Side-chain substitutions in an antibody Fv against a YCII-related protein

The target is a YCII-related domain-containing protein from Flavobacteriaceae.

Target sequence: MRKLILLLLFPFLISAQDNAENKSQFVALYTVGNLWDKDKEPQNQPYFKEHSAFLSKLRKEETITLGARFSDTGMIVLKATDLQSAKALLHQDVAIQNGLFTVEVHPFLPFYRGCLE

Starting Fv, numbered sequentially along each chain: VH: QVQLVESGGGVVRPGRSLRLSCAASGFTFSDRGMNWVRQAPGKGLEWVAYIRADGKIKHYRDSVKGRFTISRDDSKNTLYLQMNSLRTEDTAVYYCARGLGEYFFPFFSPNSLDVWGLGTTVTVSS VL: DIVMTQSPLSLSVTPGEPASISCRSSQSLVGFLDLNYLDWYLQKPGHSPQLLIYLASKRASGVPDRFSGSGSGTEYTLKISRVEAEDVGVYYCMQSVTYPKTFGQGTKLEIK

The predicted pose of the binder on its target:
């Protein structure tokens, strides 16, 4: 009885590890939302500190693999199981919830390999 | 090539005014924040003023607030520093310097000074 | 204002040998996304300053890979792996995490 229970739990741990290794990449594109005040510096916008802390946490957890910006757009690349999971994760950011920024999320499939600097 | 060229320096008595200009070429001037930095003879670098790419935000060091005005004319690709009520301690070479990153949000650009002009000399003496 | 303190204020290096310059700030230079807002500049004799390193560790365009930056928080280091004659000049650190932007007092590098 007790030895049989231990054997049944071992396959579950292997299955959990396999799921963690099957993450895909997604690009998220941020632009300012309706709450953004052009007459204020970024650090003085509502929820800007919370936004910074949210992305910093994901970066430290290695969920975010690349961050960049171009024109009026902020960009990150992130790991997630699927597109809906990536969207759900990024919508936990109070800056998104309250309209300081808007975000669009897409599958990201690099076709050239390289290093940024 | 990217270039910044200052002009308008000279020798003046204390209490007088000068207007410095910085002509920019080789990049989209309206996309970049701009700075003035000065260096007194034999001394280190001292940041003076900043203007954001859209001209809506300006910052000054305390010792020049109320006396100096930074401005930009994007139609002429030119940065200005109006220096009023000049003092002997304002004697320096004045550099204009370009902000490294284009003005963006939600991600703040590094406000590093990636291109510097040749400098123009301002001497304030009685 | 954030005070930037460099050490040493002067150093003399044999060509081909490494050099190291330290910069300490009176307050943390950590800003948005936990980035370190510390730059290094070189002013060669008779020339305008030039950007070497930004965000503590990123080399500016055209800067040789013998230049490297490191550090976080309040302590930062510029390293030159093999000093060359063209590296002579005054090195400045600068913070841009808050206004006013402030420079260190400079470090003069000479060839021995």
């Amino acid at each position: 009885m007790r030895k049989l229970i231990l054997l049944l739990l071992f396959p579950f741990l292997i299955s959990a590890q396999d799921n963690a290794e099957n993450k895909s990449q997604f690009v998220a594109l941020y632009t300012v939302g309706n709450l953004w005040d052009k007459d204020k510096e970024p650090q003085n916008q509502p929820y800007f500190k919370e936004h910074s802390a949210f992305l910093s946490k994901l970066r430290k957890e290695e969920t975010i693999t690349l961050g960049a910006r171009f024109s009026d757009t902020g960009m990150i690349v992130l790991k997630a199981t699927d597109l809906q999971s990536a969207k759900a994760l990024l919508h936990q950011d109070v800056a998104i919830q309250n309209g300081l920024f808007t975000v669009e999320v897409h599958p990201f499939l690099p076709f050239y390999r390289g290093c940024l600097e | 090539q990217v270039q910044l060229v200052e002009s308008g320096g000279g020798v003046v008595r204390p209490g007088r005014s000068l207007r410095l200009s910085c002509a920019a070429s080789g990049f989209t001037f309206s996309d970049r924040g701009m700075n003035w930095v000065r260096q007194a003879p034999g001394k280190g670098l001292e940041w003076v003023a900043y203007i954001r790419a859209d001209g809506k935000i300006k910052h000054y060091r305390d010792s020049v607030k109320g006396r100096f005005t930074i401005s930009r004319d994007d139609s002429k690709n030119t940065l200005y520093l109006q220096m009023n009520s000049l003092r002997t301690e304002d004697t320096a070479v004045y550099y204009c310097a370009r902000g490294l990153g284009e003005y963006f949000f939600p991600f703040f650009s590094p406000n590093s000074l990636d291109v510097w002009g040749l400098g123009t000399t301002v001497t304030v003496s009685s | 204002d954030i005070v930037m303190t460099q050490s040493p204020l002067s150093l003399s290096v044999t060509p081909g040998e490494p050099a190291s310059i330290s910069c300490r700030s009176s307050q943390s230079l950590v800003g948005f996304l936990d980035l370190n807002y510390l730059d290094w500049y070189l002013q060669k004799p008779g020339h305008s300053p030039q950007l070497l390193i930004y965000l503590a560790s990123k080399r500016a365009s055209g800067v040789p890979d013998r230049f490297s930056g490191s550090g976080s928080g309040t302590e930062y280091t510029l390293k030159i792996s093999r000093v060359e004659a063209e590296d002579v000049g005054v090195y400045y650190c600068m913070q841009s995490v808050t206004y006013p932007k402030t420079f260190g007092q400079g470090t003069k590098l000479e060839i021995k």

All structures and binding outcomes here are predictions, with no experimental measurement behind them.

The first variant carries light-chain K58R in CDR-L2, where the lysine has no consistent contact with the target. With K58R introduced, the predicted affinity rises, and this variant becomes the current lead. The arginine grazes target L116 and E117, while light-chain D34 loses a hydrogen bond to target S56. Its longer side chain may bring positive charge nearer to E117, although the contact is light.

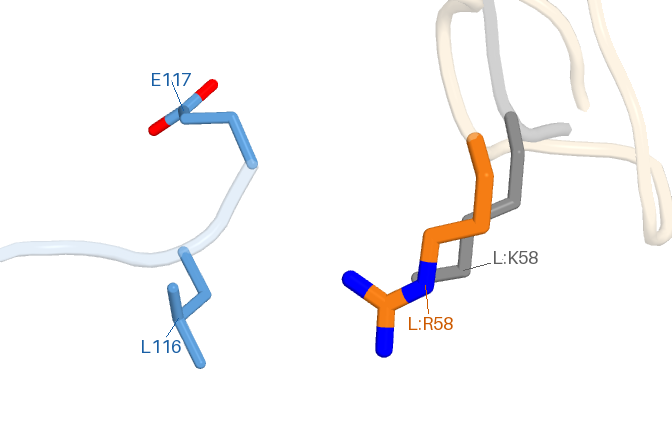
Light-chain K58R beside target L116 and E117, with the old side chain in gray, the new one in orange and target residues in blue. Here and below, any dashes link polar atoms that lie close in one sampled model; some don't hold up in repeat predictions, and the text doesn't count them.

The next variant combines heavy-chain G101I, Y103R and P106S in CDR-H3. G101 and Y103 brush target R69, and P106 rests against target W36 and P42. In this variant, the modelled bond with the target is far weaker than in the current lead. No reliable pose emerges. Added bulk at the glycine, a positive charge near R69 and loss of the proline ring could each contribute.

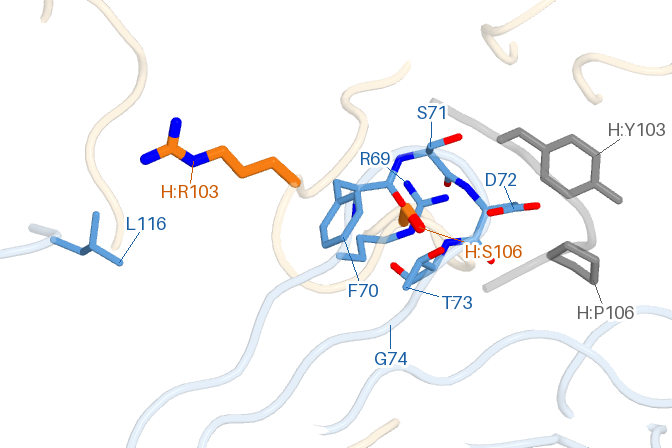
Heavy-chain P106S and Y103R, overlaid on the earlier design's pose near target R69 to G74 and L116.

Heavy-chain H59Y and F105Y are then paired with light-chain R59A. H59 hydrogen-bonds to target E41, F105 lies against target V32, and light-chain R59 just reaches target E117. Under these substitutions, predicted binding is worse. Heavy-chain Y59 only grazes E41, Y105 shifts to target W36 and K38, and the light-chain alanine makes no lasting contact. Losing the histidine's hydrogen bond may be part of the cost, even though heavy-chain R52 gains a salt bridge to E41 and light-chain D34 regains its bond to target S56.

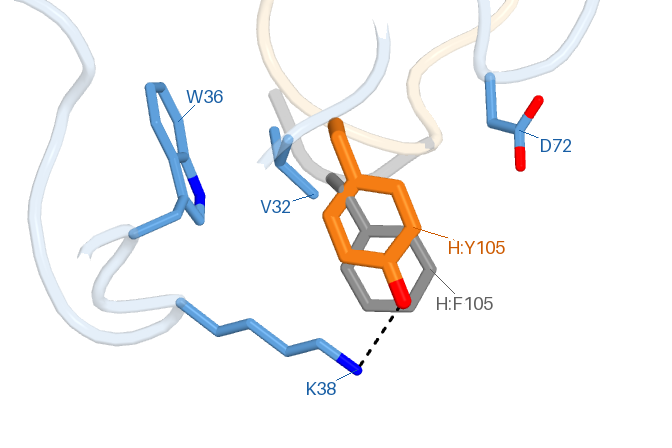
Heavy-chain F105Y with target V32, W36, K38 and D72.

Heavy-chain F107R replaces a ring that nestles against target Y30, G74 and F101. With the arginine introduced, computed affinity falls far below that of the current lead. The complex cannot be modelled with confidence, plausibly because a charged group is costly to bury on this largely aromatic surface.

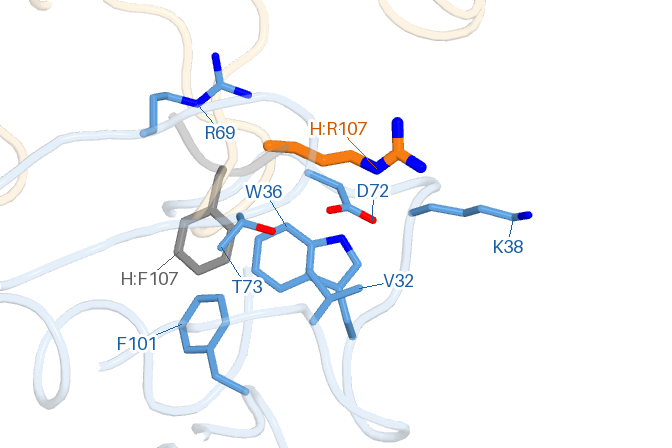
Heavy-chain F107R, overlaid on the earlier design's pose near target V32, W36, R69 and F101.

Heavy-chain F105A removes the ring that contacts target V32. In the F105A variant, the predicted bond is about as strong as in the current lead, which is retained. The alanine makes only glancing contact with target R69 and D72, suggesting that the ring's packing adds little overall.

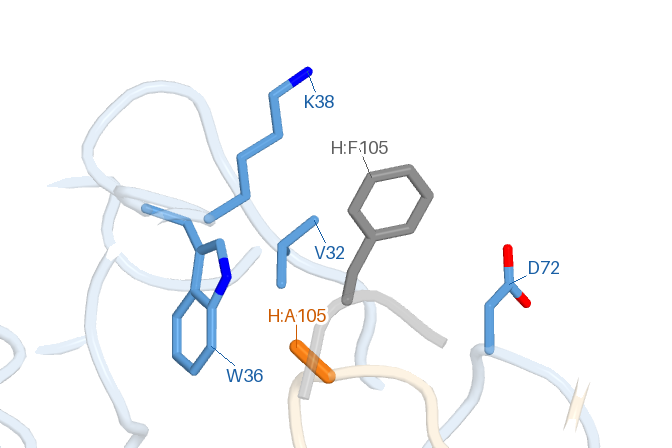
Heavy-chain F105A with target V32, W36, K38 and D72.

In CDR-H2, heavy-chain I57L alters a side chain that leans on target E41. Under I57L, binding is predicted to be far worse than in the current lead. No dependable pose is found. Leucine matches isoleucine in size, so branching close to the backbone may matter, but the single contact does not explain so large a loss.

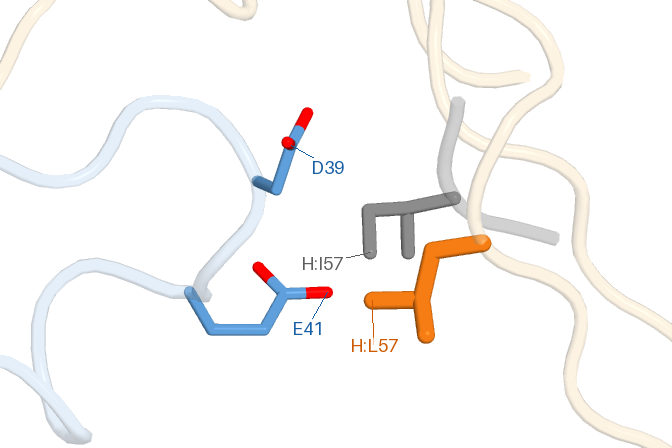
Heavy-chain I57L beside target D39 and E41.

Light-chain D34W, in CDR-L1, replaces an aspartate that forms a salt bridge with target K60. With tryptophan introduced, expected affinity drops steeply from that of the current lead. The Fv's placement becomes uncertain. A large neutral ring cannot preserve the charge pair and may also crowd the target helix.

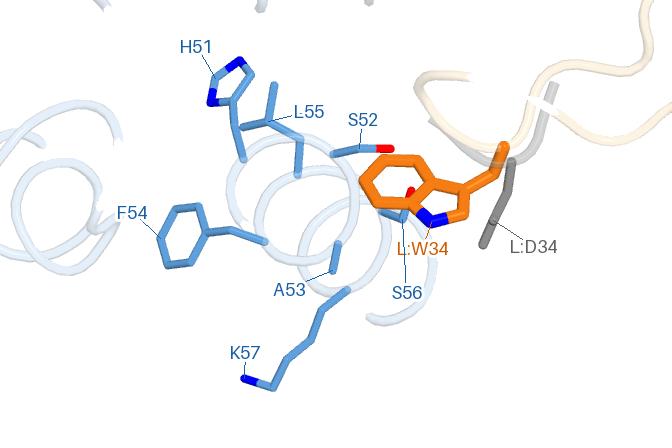
Light-chain D34W, overlaid on the earlier design's pose along target H51 to K57.

Heavy-chain I57N puts a polar amide in place of the isoleucine against target E41. In this variant, the computed bond is far weaker than in the current lead, and no clear pose results. Since nonpolar leucine and polar asparagine both fare badly, the position probably depends on isoleucine's particular shape.

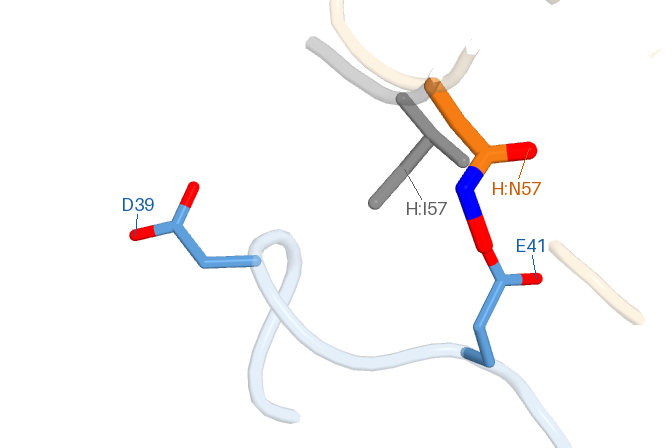
Heavy-chain I57N beside target D39 and E41.

The neighbouring substitution, heavy-chain K56Y, replaces the lysine that pairs with target D39. Under K56Y, modelled binding is much worse than in the current lead. The geometry of the complex is unresolved, but the likely cause is that tyrosine lacks the positive charge needed for the salt bridge.

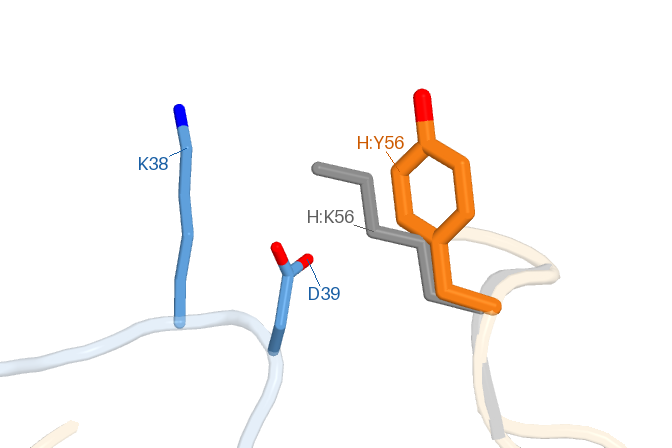
Heavy-chain K56Y, overlaid on the earlier design's pose beside target K38 and D39.

Another variant joins heavy-chain K56D and P106F with the light-chain reversion R58K. K56 pairs with target D39, P106 sits against target W36 and P42, and R58 brushes target L116 and E117. With all three introduced, predicted affinity falls sharply, and the current lead stands. No trustworthy pose is obtained. Aspartate could repel D39, phenylalanine could distort CDR-H3, and the reversion undoes an earlier gain, but their shares cannot be separated.

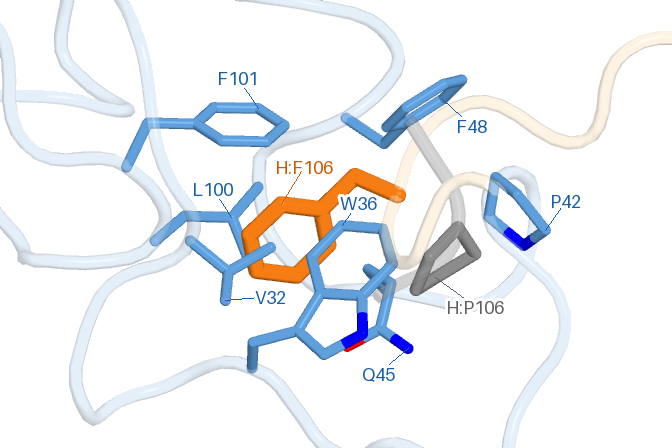
Heavy-chain P106F, overlaid on the earlier design's pose near target W36, P42, F48 and F101.

Heavy-chain F105A next appears alongside heavy-chain S109P and light-chain F32Y. F105 contacts target V32, S109 lies against target R69, and F32 meets target F48, H51 and S52. In this variant, the predicted bond is stronger than in the current lead, and all three substitutions are carried forward. A105 now touches target W36, while P109 and Y32 keep their predecessors' partners. Heavy-chain F107 and F108 gain contacts with target I76 and F48, respectively. Because F105A alone changes little, the gain probably involves one or both of the others. Proline may steady CDR-H3, and tyrosine adds a hydroxyl while preserving the ring.

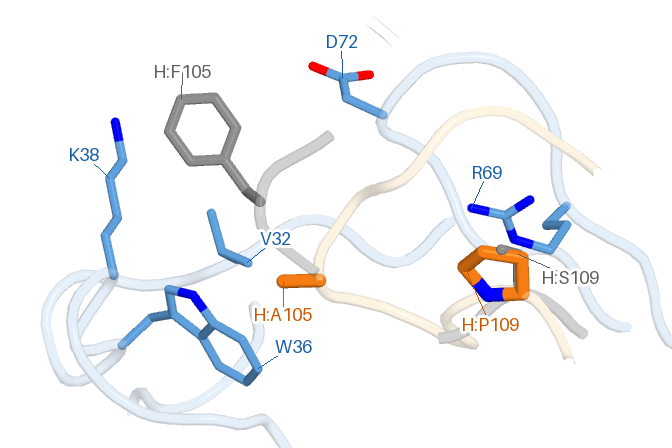
Heavy-chain F105A and S109P with target V32, W36, K38, R69 and D72.

On this background, heavy-chain R52E reverses the charge of an arginine that hydrogen-bonds to the backbone of target K38 and K40. Under R52E, computed binding is far worse than in the current lead. No convincing pose remains, probably because glutamate cannot donate hydrogen bonds to backbone carbonyls and may be repelled by target D39 and E41.

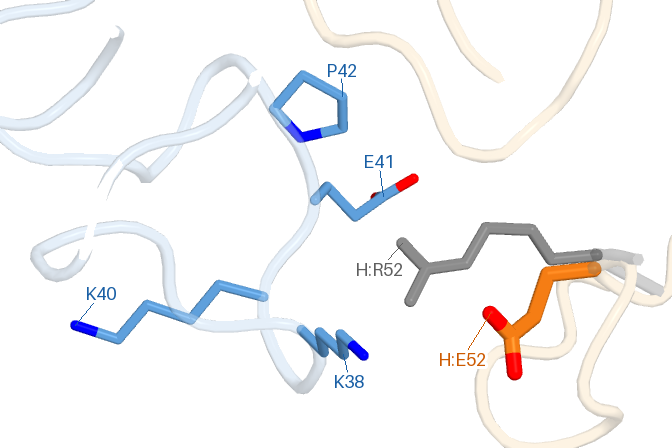
Heavy-chain R52E, overlaid on the earlier design's pose near target K38, K40, E41 and P42.

Heavy-chain R52D replaces the same backbone-binding arginine with a shorter acid. With R52D introduced, modelled affinity falls far below that of the current lead. The Fv adopts a different pose, in which the aspartate has no stable target partner. Both acids thus point to a need for a positive hydrogen-bond donor here.

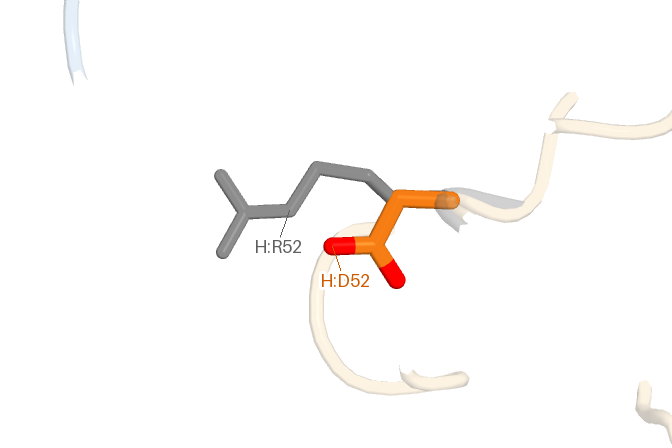
Heavy-chain R52D, with the earlier binder overlaid on the variant's pose and no target residue near enough to draw.

Light-chain D34Y replaces the aspartate that now rests on target S56 while pairing with target K60. In the D34Y variant, the expected bond is far weaker than in the current lead. The Fv cannot be placed reliably. As with tryptophan, lost charge, added bulk or both may be responsible.

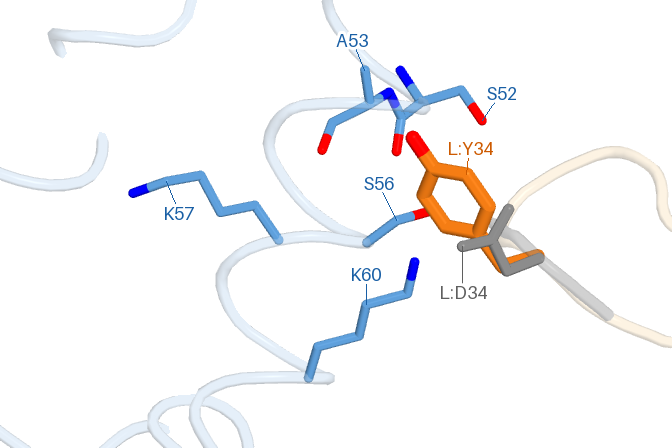
Light-chain D34Y, overlaid on the earlier design's pose near target S52, S56, K57 and K60.

Heavy-chain F104P replaces a ring lying against target S71 and D72. Under F104P, predicted binding is better, and the variant becomes the current lead. The proline contacts target V32, and heavy-chain Y103 gains a hydrogen bond to target W36, although heavy-chain F108 loses contact with target F48. Proline's restricted backbone may favor a loop shape that fits this surface more closely.

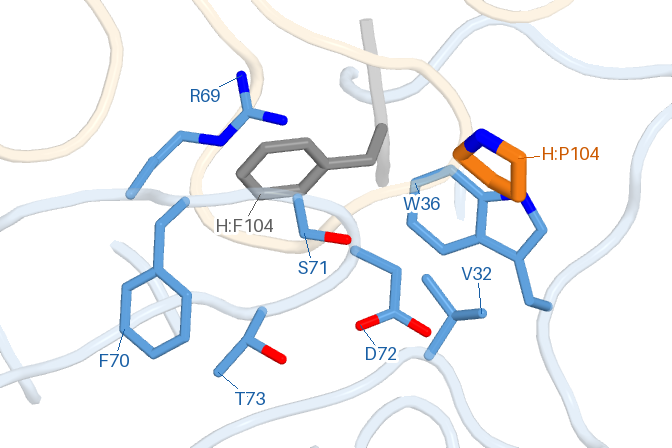
Heavy-chain F104P with target V32, W36 and R69 to T73.

The F104P variant is the best of the series and is predicted to bind far better than the starting Fv. It carries heavy-chain F104P, F105A and S109P together with light-chain F32Y and K58R.

Final Fv: VH: QVQLVESGGGVVRPGRSLRLSCAASGFTFSDRGMNWVRQAPGKGLEWVAYIRADGKIKHYRDSVKGRFTISRDDSKNTLYLQMNSLRTEDTAVYYCARGLGEYPAPFFPPNSLDVWGLGTTVTVSS VL: DIVMTQSPLSLSVTPGEPASISCRSSQSLVGYLDLNYLDWYLQKPGHSPQLLIYLASRRASGVPDRFSGSGSGTEYTLKISRVEAEDVGVYYCMQSVTYPKTFGQGTKLEIK

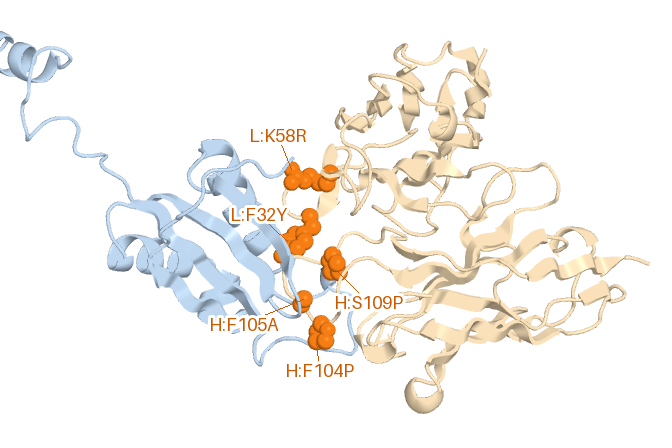
The final complex, with the target in pale blue, the Fv in pale orange and side chains that differ from the start as orange spheres.

The predictions favor a nonpolar CDR-H3 centre flanked by matched charges. In the final model, heavy-chain P106 contacts target Y30, T31, T73 and F101, while heavy-chain F107 lays its ring against target Y30, L55, R69 and G74 to I76. Around them, compact side chains suit heavy-chain positions 104, 105 and 109, though only proline at 104 shows a benefit on its own. On the target's helical surface, light-chain Y32 supplies a ring and a hydrogen bond to target H51, and light-chain L33 supplies nonpolar contact with target L55.

At the flanks, the target loop from K38 to E41 is best met by positive heavy-chain R52 and K56, β-branched I57 and, less certainly, hydrogen-bonding H59. The models also favor a small acid at light-chain 34 opposite target K60, and arginine at light-chain 58, which in the final complex forms a salt bridge with target E117 and a hydrogen bond to the backbone of target L116. In the heavy chain they disfavor acids at 52, loss of the lysine at 56, even a conservative leucine at 57, and arginine at 107, and in the light chain they disfavor large aromatics at 34. Replacing heavy-chain P106 also appears risky, although that evidence comes only from combined substitutions.